# A minibinder on the tryptophan-rich face of a DUF968 protein

The binder covered a patch of a DUF968 domain-containing protein from Gammaproteobacteria, where helices studded with tryptophans and charged side chains met a short loop.

Target sequence: MIPKSKAWRSERYLAWVRSLPCCMTGEEGCEAHHVIGLGWGLSGWGLKAPDSFVMPLTPWAHRMVHQRAEWQPWQVEWLQQTIRAGLTEFANDPDIREQLTHALAFIAAREGATA

Starting design, a 94-residue minibinder: RRKLSREEFRERYVQAMRDVARAAGRGDEDVYDEDDEEDEEFFEEVYDIYLEYYDDDEEFSAALGAFLMKLARRKRVSGPILAPIFVRALILPR

Backbone model:
């Protein structure tokens, strides 16, 4: 499935995500890692998830998620944690709030369908 | 790279469990009780993983990731609380 609209991008949000501690290790120095490998149709074959679907990971943790299937399911709770923190941080930014709200609802729908 | 003794590894594991309990606002014995057979079985499982993979950080990390998902579910602890505490205790030097 290929999305029909351009995926949301926000450098402001990504910069903030990079300032957070790593979800896997708790260390500083994170990249904004776009979700992969969960079968959500957001990534793969030249497709990158919207910027609302990122989490802070150090380069080492990012590599582990890409290379090891065992860590990929952890991305669900890591995304939810990041998005909830973002809704607090960007309470007065309607564009970011709307996209983070949509992302959280998207995740909830996917997790309910696989229960 | 130095292989930890069983007792050194247990000390790190127990401390990580206590740190998880405190971060989750729970009592130490609610999350880990040394007299509980199931808790000892979890320790034995992760120690076996360590013995098999201690000299391969990527393999140990991957096996630990699978183990920690099971542990988080069983103890009803949020994964975002549990993962960084255990990764720092068992993979990354303190």
């Amino acid at each position: 499935m290929i999305p029909k609209s351009k995926a949301w991008r926000s450098e402001r949000y990504l910069a903030w995500v990079r300032s957070l501690p790593c979800c896997m290790t708790g260390e500083e120095g994170c990249e904004a890692h776009h979700v992969i490998g969960l079968g959500w149709g957001l990534s793969g074959w030249g497709l990158k998830a919207p910027d609302s679907f990122v989490m802070p990971l150090t380069p080492w943790a990012h590599r582990m998620v890409h290379q090891r299937a065992e860590w990929q399911p952890w991305q669900v709770e890591w995304l939810q944690q990041t998005i909830r923190a973002g809704l607090t941080e960007f309470a007065n930014d309607p564009d970011i709030r709307e996209q983070l709200t949509h992302a959280l609802a998207f995740i909830a729908a996917r997790e309910g369908a696989t229960a | 790279r130095r292989k930890l003794s069983r007792e050194e590894f247990r000390e790190r594991y127990v401390q990580a469990m206590r740190d998880v309990a405190r971060a989750a606002g729970r009592g130490d014995e609610d999350v880990y009780d040394e007299d509980d057979e199931e808790d000892e079985e979890f320790f034995e499982e992760v120690y076996d993983i360590y013995l098999e993979y201690y000299d391969d950080d990527e393999e140990f990390s991957a096996a630990l990731g699978a183990f920690l998902m099971k542990l988080a579910r069983r103890k009803r602890v949020s994964g975002p609380i549990l993962a960084p505490i255990f990764v720092r205790a068992l993979i990354l030097p303190r």

Binder helix 3 lay across target W60, M64, R68, E70, W71, P73 and W74. Binder helix 4 and the loop after it reached target T25, E27, E77 and Q81 and shared some of the tryptophans. All structures and changes in binding came from computer prediction, with nothing measured at the bench. Every swap below was made in the binder, on the best design so far.

## Helix 4 and the target's T25 loop

Step 1 was E44D/G79S/V87Y. Binder E44 had no lasting contact with the target, G79 made a backbone hydrogen bond with target E77, and V87 rested on T25 and W71. The swaps seemed to leave predicted affinity much lower. S79 added a hydrogen bond to E77 and touched W74, while Y87 kept T25 but traded W71 for W60. Binder I91 and L92 came away from W60 and T25, respectively. Helix 4 may have been displaced, though no single swap could be blamed.

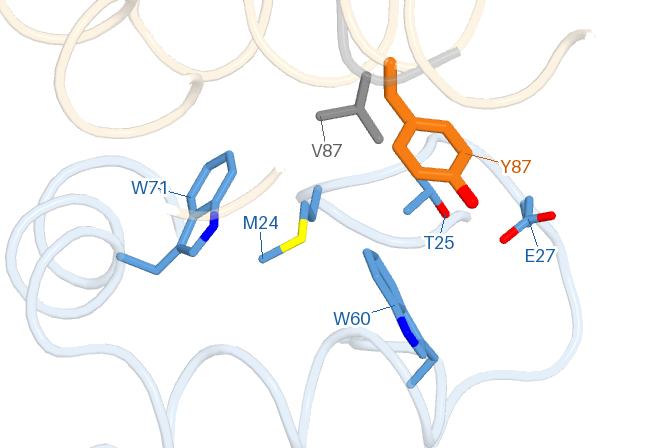
V87Y near target M24, T25, E27, W60 and W71, with the old side chain gray, the new one orange and target residues blue. Dashes in these pictures mark polar contacts in a single prediction; the text counts only contacts that most of the models share.

Step 2, G65A/V87F, changed binder G65, whose backbone was hydrogen-bonded to target W74, and V87, which lay on T25 and W71. Once these swaps were made, the binder was predicted to grip more tightly than the starting design, and both were carried forward. A65 packed against E70 and W71, and F87 spanned M24, T25, W60 and W71. Binder A83 also reached M24. A helix-favoring alanine and a broad nonpolar ring plausibly filled out this hydrophobic surface, although their contributions were not separated.

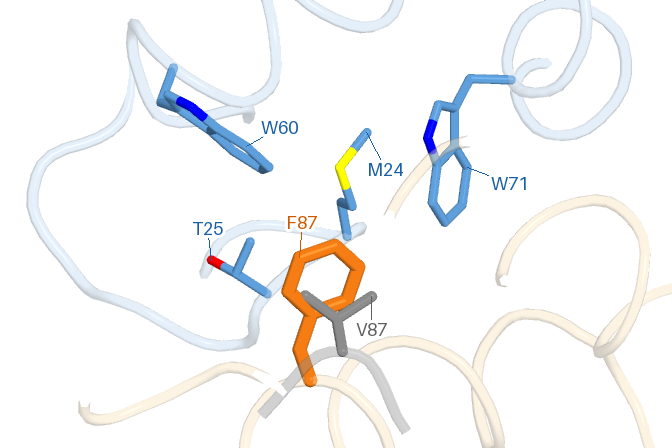
V87F among target M24, T25, W60 and W71.

Step 3 was P84Q, at a binder proline that now only grazed the target loop from C23 to G26. The predicted consequence was greatly weakened binding. Q84 hydrogen-bonded to the backbone of target C22 and pressed on T25 and G26, but binder A83 lost M24. The compact, rigid proline may have let helix 4 sit close to the loop in a way that the added hydrogen bond could not replace.

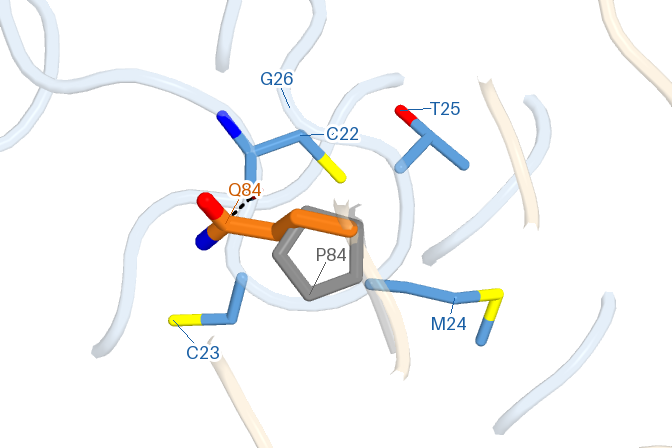
P84Q beside the target stretch from C22 to G26.

Step 4 was D57H/F87P. Binder D57 brushed target W60, and F87 covered M24, T25, W60 and W71. The pair appeared to leave computed affinity far lower. No reliable bound arrangement emerged. Proline at 87 removed the ring and a backbone hydrogen-bond donor within the helix, which made it the likelier cause, but D57H was not tested alone.

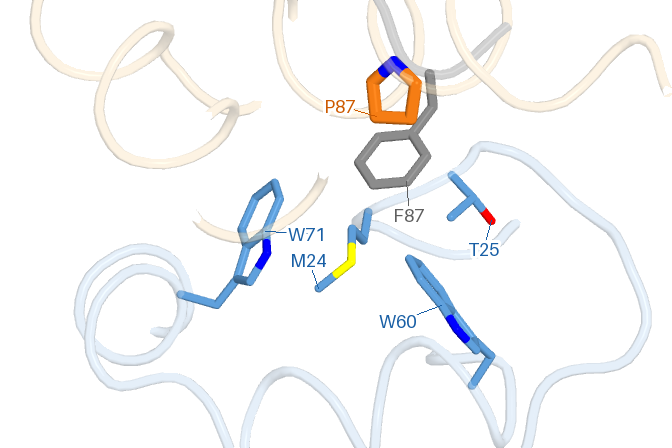
F87P with target M24, T25, W60 and W71.

## Helix 3 along R68, W71 and W74

Step 5, S61D, replaced a binder serine whose backbone made a hydrogen bond with target W71. With this swap, the binder was expected to hold the target far more loosely than the best design so far. The model could not place it with confidence. A carboxylate is costly to strip of water, and the space beside W71 probably offered little in return.

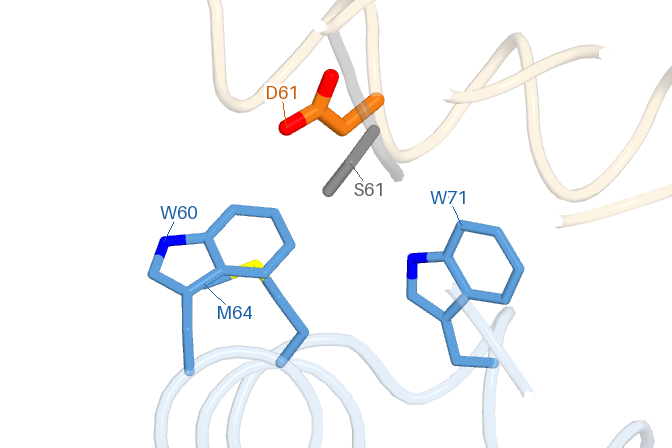
S61D near target W60, M64 and W71.

Step 6 was E59D, which shortened the binder side chain that formed a salt bridge with target R68. The modelled consequence was strengthened binding, and D59 was kept. The salt bridge survived, binder E58 gained contact with W60, and M69 lost P73. The shorter acid may have seated helix 3 a little differently, or had less flexibility to give up on binding.

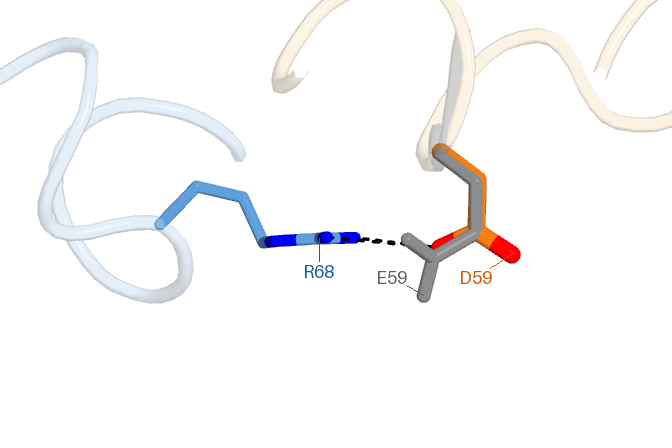
E59D next to target R68.

Step 7 was A65F/G79K. Binder A65 sat against target E70 and W71 with a backbone hydrogen bond to W74, and G79 had its backbone bond to E77. These swaps seemed to leave predicted affinity much lower. F65 touched M24, W71 and W74, and K79 formed a salt bridge with E77. However, binder E58 lost the salt bridge it had by then formed with R63, S61 lost its backbone bond to W71, and A83 lost M24. Extra bulk at one or both small positions probably pushed the helices out of place.

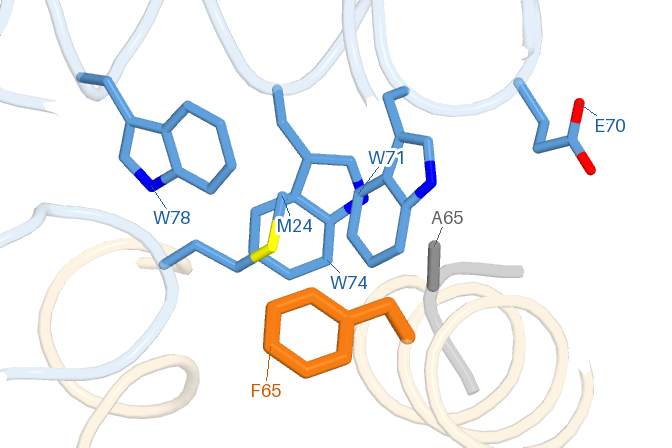
A65F among target M24, E70, W71, W74 and W78.

## Both helices across the patch

Step 8, P84T/F87P, altered the binder's light contact with the target C23–G26 loop and its ring on M24, T25, W60 and W71. Once both swaps were in, the predicted grip was far looser than that of the best design so far. The complex had no dependable geometry. As in step 4, proline at 87 could have both emptied the hydrophobic site and bent the helix, though the share due to T84 was unknown.

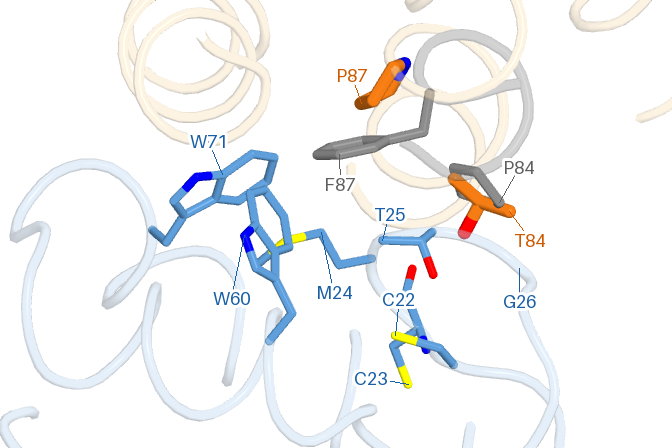
P84T/F87P, laid onto the earlier design's pose, with target C22 to G26, W60 and W71.

Step 9 was A66K, at a binder position with no persistent target contact. The computed consequence was roughly preserved binding, and A66 stayed. K66 lay against target E70 without forming a salt bridge, while binder E58 lost W60 and its bridge to R63. Position 66 apparently had room for a long side chain but gained nothing overall from it.

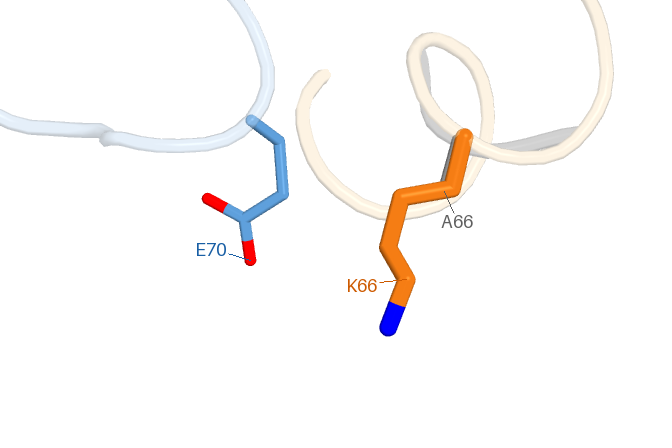
A66K beside target E70.

Step 10, P84L, returned to the binder proline that skimmed target C23 to G26. It appeared to leave predicted affinity far lower. No convincing placement of the binder was found. Since nonpolar leucine fared badly just as polar glutamine had, size or the loss of proline's backbone shape seemed more important than polarity.

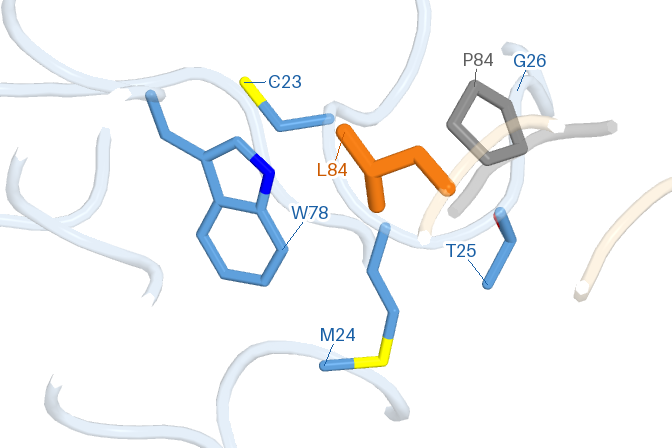
P84L, laid onto the earlier design's pose, near target C23 to G26 and W78.

Step 11 was E58Q/A65W. Binder E58 touched target W60 and M64 and paired with R63, while A65 lay close against E70, W71 and W74. After these swaps, the binder was expected to grip much more loosely than the best design so far. Its position on the target became uncertain. Tryptophan was probably too large for position 65, in line with step 7, but the lost charge at 58 could also have contributed.

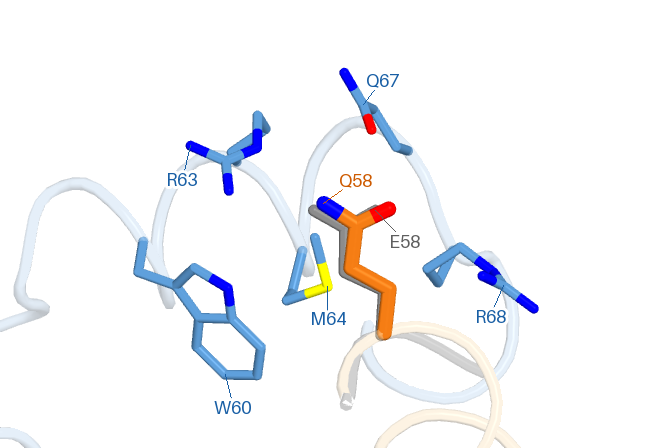
E58Q, laid onto the earlier design's pose, with target W60, R63, M64, Q67 and R68.

Step 12, G79Y, put a ring on the binder glycine whose backbone bonded to target E77. The predicted consequence was severely weakened binding. The model gave no trustworthy complex. This swap stood alone, and together with the serine and lysine variants it suggested that helix 4 passed too close to the target here to accommodate a side chain.

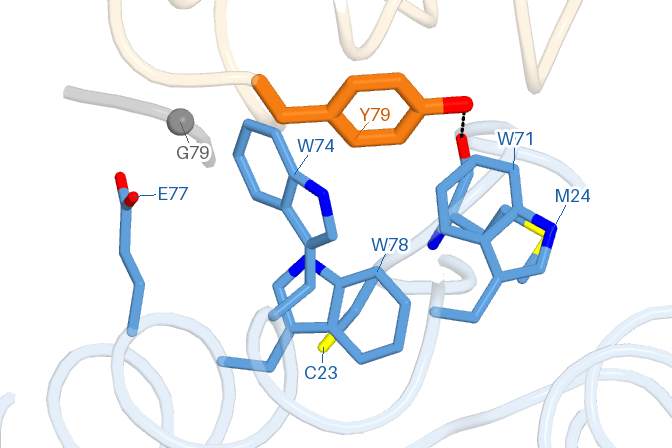
G79Y near target M24, W71, W74, E77 and W78.

## The charged rim at R63, E77 and E27

Step 13 was E58K, reversing the charge of the binder residue that bridged to target R63 and lay on W60 and M64. It seemed to leave computed affinity much lower. K58 kept only M64, and binder M69 regained P73. The bridge had also vanished in step 9 at little cost, so the damage here may have come partly from placing a positive charge near target R63 and R68.

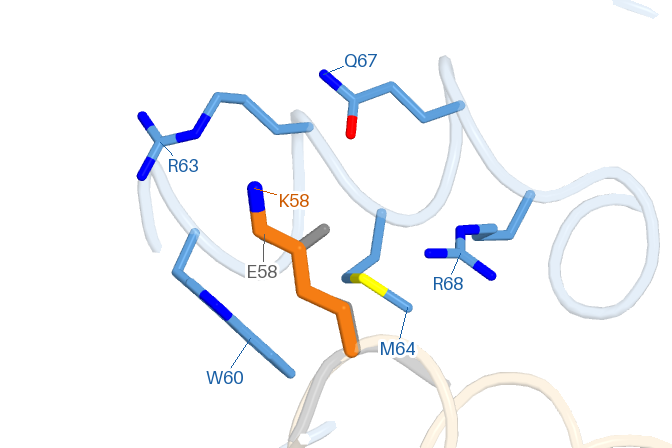
E58K facing target W60, R63, M64, Q67 and R68.

Step 14, P80D, replaced a binder proline that rested on target E77, W78 and Q81. With aspartate there, the modelled grip was far looser than that of the best design so far. D80 kept Q81, lost W78 and sat close to the like charge of E77. Repulsion and lost nonpolar contact likely outweighed a new hydrogen bond from binder S78 to E77.

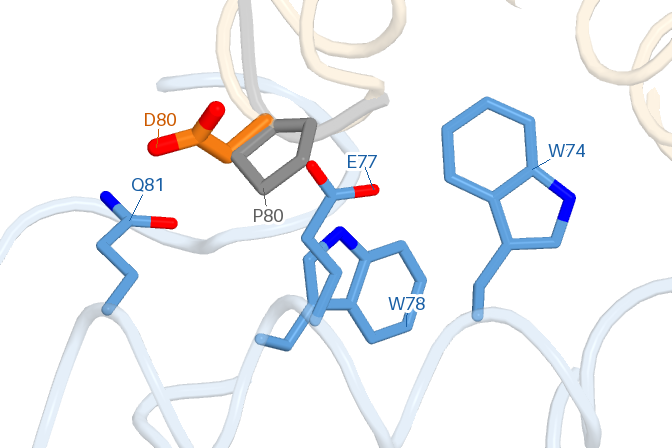
P80D near target W74, E77, W78 and Q81.

Step 15 was E58K/A83E/P84N. Binder E58 contacted target W60, R63 and M64, A83 lay on M24 and W74, and P84 was just in reach of the C23–G26 loop. The expected consequence was greatly weakened binding. No bound arrangement could be assigned confidently. E58K had already been unfavorable alone, so the cost of the other swaps was unclear, although glutamate seemed a poor match for the nonpolar surroundings of position 83.

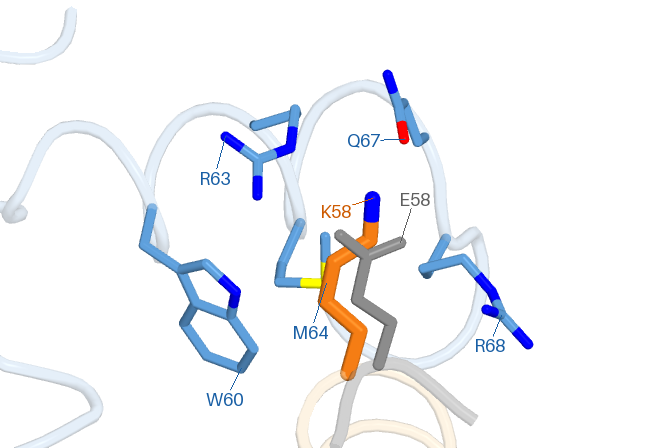
E58K, laid onto the earlier design's pose, near target W60, R63, M64 and R68.

Step 16 was S61Y/P84V/L92K. Binder S61 had a backbone bond to target W71, P84 lightly met the target loop, and L92 leaned on E27. The swaps appeared to leave predicted affinity far lower. Each new residue found partners: Y61 lay on M24, W60 and W71, V84 touched T25 and G26, and K92 formed a salt bridge with E27. But binder F87 lost M24 and W71, and A83 lost M24. Y61 may have competed with F87 for the same surface, though losing P84 could also have shifted helix 4.

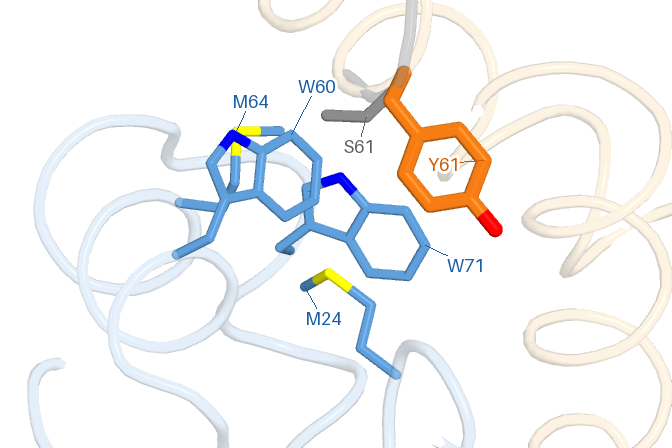
S61Y among target M24, W60, M64 and W71.

Step 17, E58V/L92Q, changed the binder acid that met target W60, R63 and M64 and the leucine that lay on E27. Once they were swapped, the binder was predicted to hold on much more loosely than the best design so far. V58 touched M64 and R68 with no salt bridge, and Q92 made no lasting contact. Both ends of the interface probably lost some support, in unknown proportions.

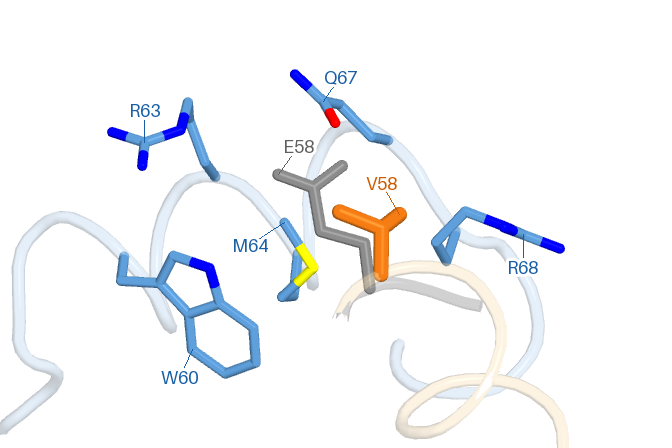
E58V with target W60, R63, M64, Q67 and R68.

## Outlying positions and the helix 3 face

Step 18 was E52R/V77I/L90F, in binder helix 2, the loop before helix 4, and helix 4 itself. None of the old residues was in steady contact with the target. The predicted consequence was strengthened binding, and all three swaps were carried forward. The new residues also stayed off the target, and the only added contact was between binder A83 and target W71. The contacts did little to explain the gain, which may have reflected packing or charge within the binder.

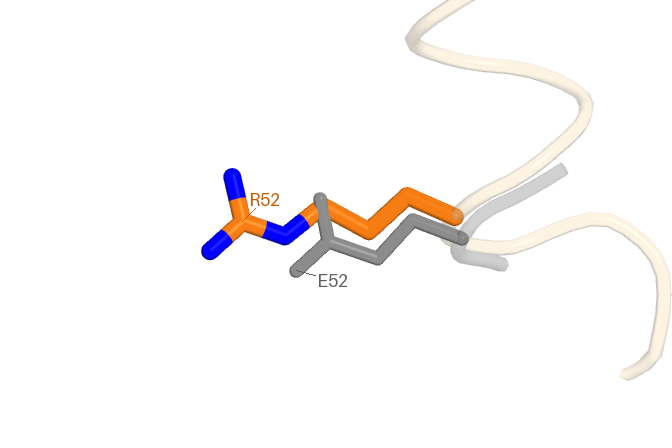
E52R, with no target residue near enough to be drawn.

Step 19 was D59E/S61Q/M69Y. Binder D59 paired with target R68, S61 now hydrogen-bonded to W71 through both backbone and side chain, and M69 lay on W74. These swaps seemed to leave modelled affinity much lower. E59 kept the salt bridge, Q61 touched M64 but lost the backbone bond to W71, and Y69 added P73. Meanwhile binder E58 lost M64, A83 lost W71 and F87 lost M24. The larger side chains may have lifted the binder, and D59E undid the gain of step 6, but their effects were not separated.

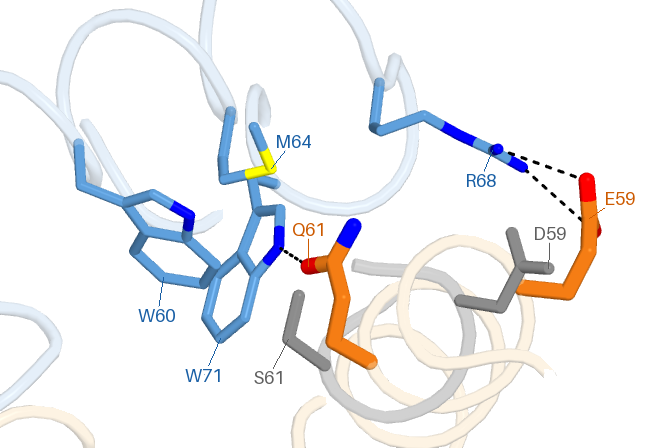
S61Q and D59E with target W60, M64, R68 and W71.

## What the target surface favored

The best design overall came from step 18. It carried E52R/E59D/G65A/V77I/V87F/L90F, had a confidently modelled interface, and was predicted to bind far better than the start.

Final design: RRKLSREEFRERYVQAMRDVARAAGRGDEDVYDEDDEEDEEFFEEVYDIYLRYYDDDEDFSAALAAFLMKLARRKRISGPILAPIFFRAFILPR

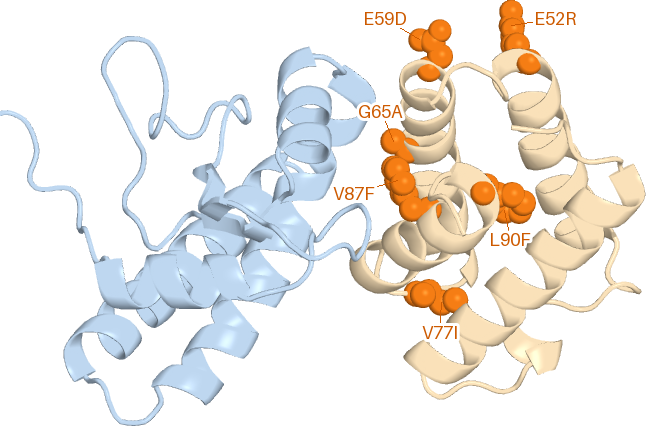
The whole final complex, with the target pale blue, the binder pale orange and side chains that differ from the start as orange spheres.

The predictions favored a nonpolar center in which binder F87 covered target M24, T25, W60 and W71, while L68 and M69 lay on W74. Around it they favored small residues that let the helices come close: S61 hydrogen-bonded to W71, A65 and A83 against the tryptophans, and G79, P80 and P84 along helix 4. At the rim they favored acids facing the target's arginines, with E58 at R63 and the shorter D59 at R68. Binder L92 stayed on T25 and E27, though it was never varied alone.

The clearest things to avoid, on the strength of single swaps, were a positive charge at binder position 58, aspartate at 61 or 80, a bulky ring at 79, and a longer side chain in place of P84. Combined swaps also argued against large residues at 61 and 65 and proline at 87. New hydrogen bonds and salt bridges did not rescue predicted binding in variants that also lost existing packing against the target.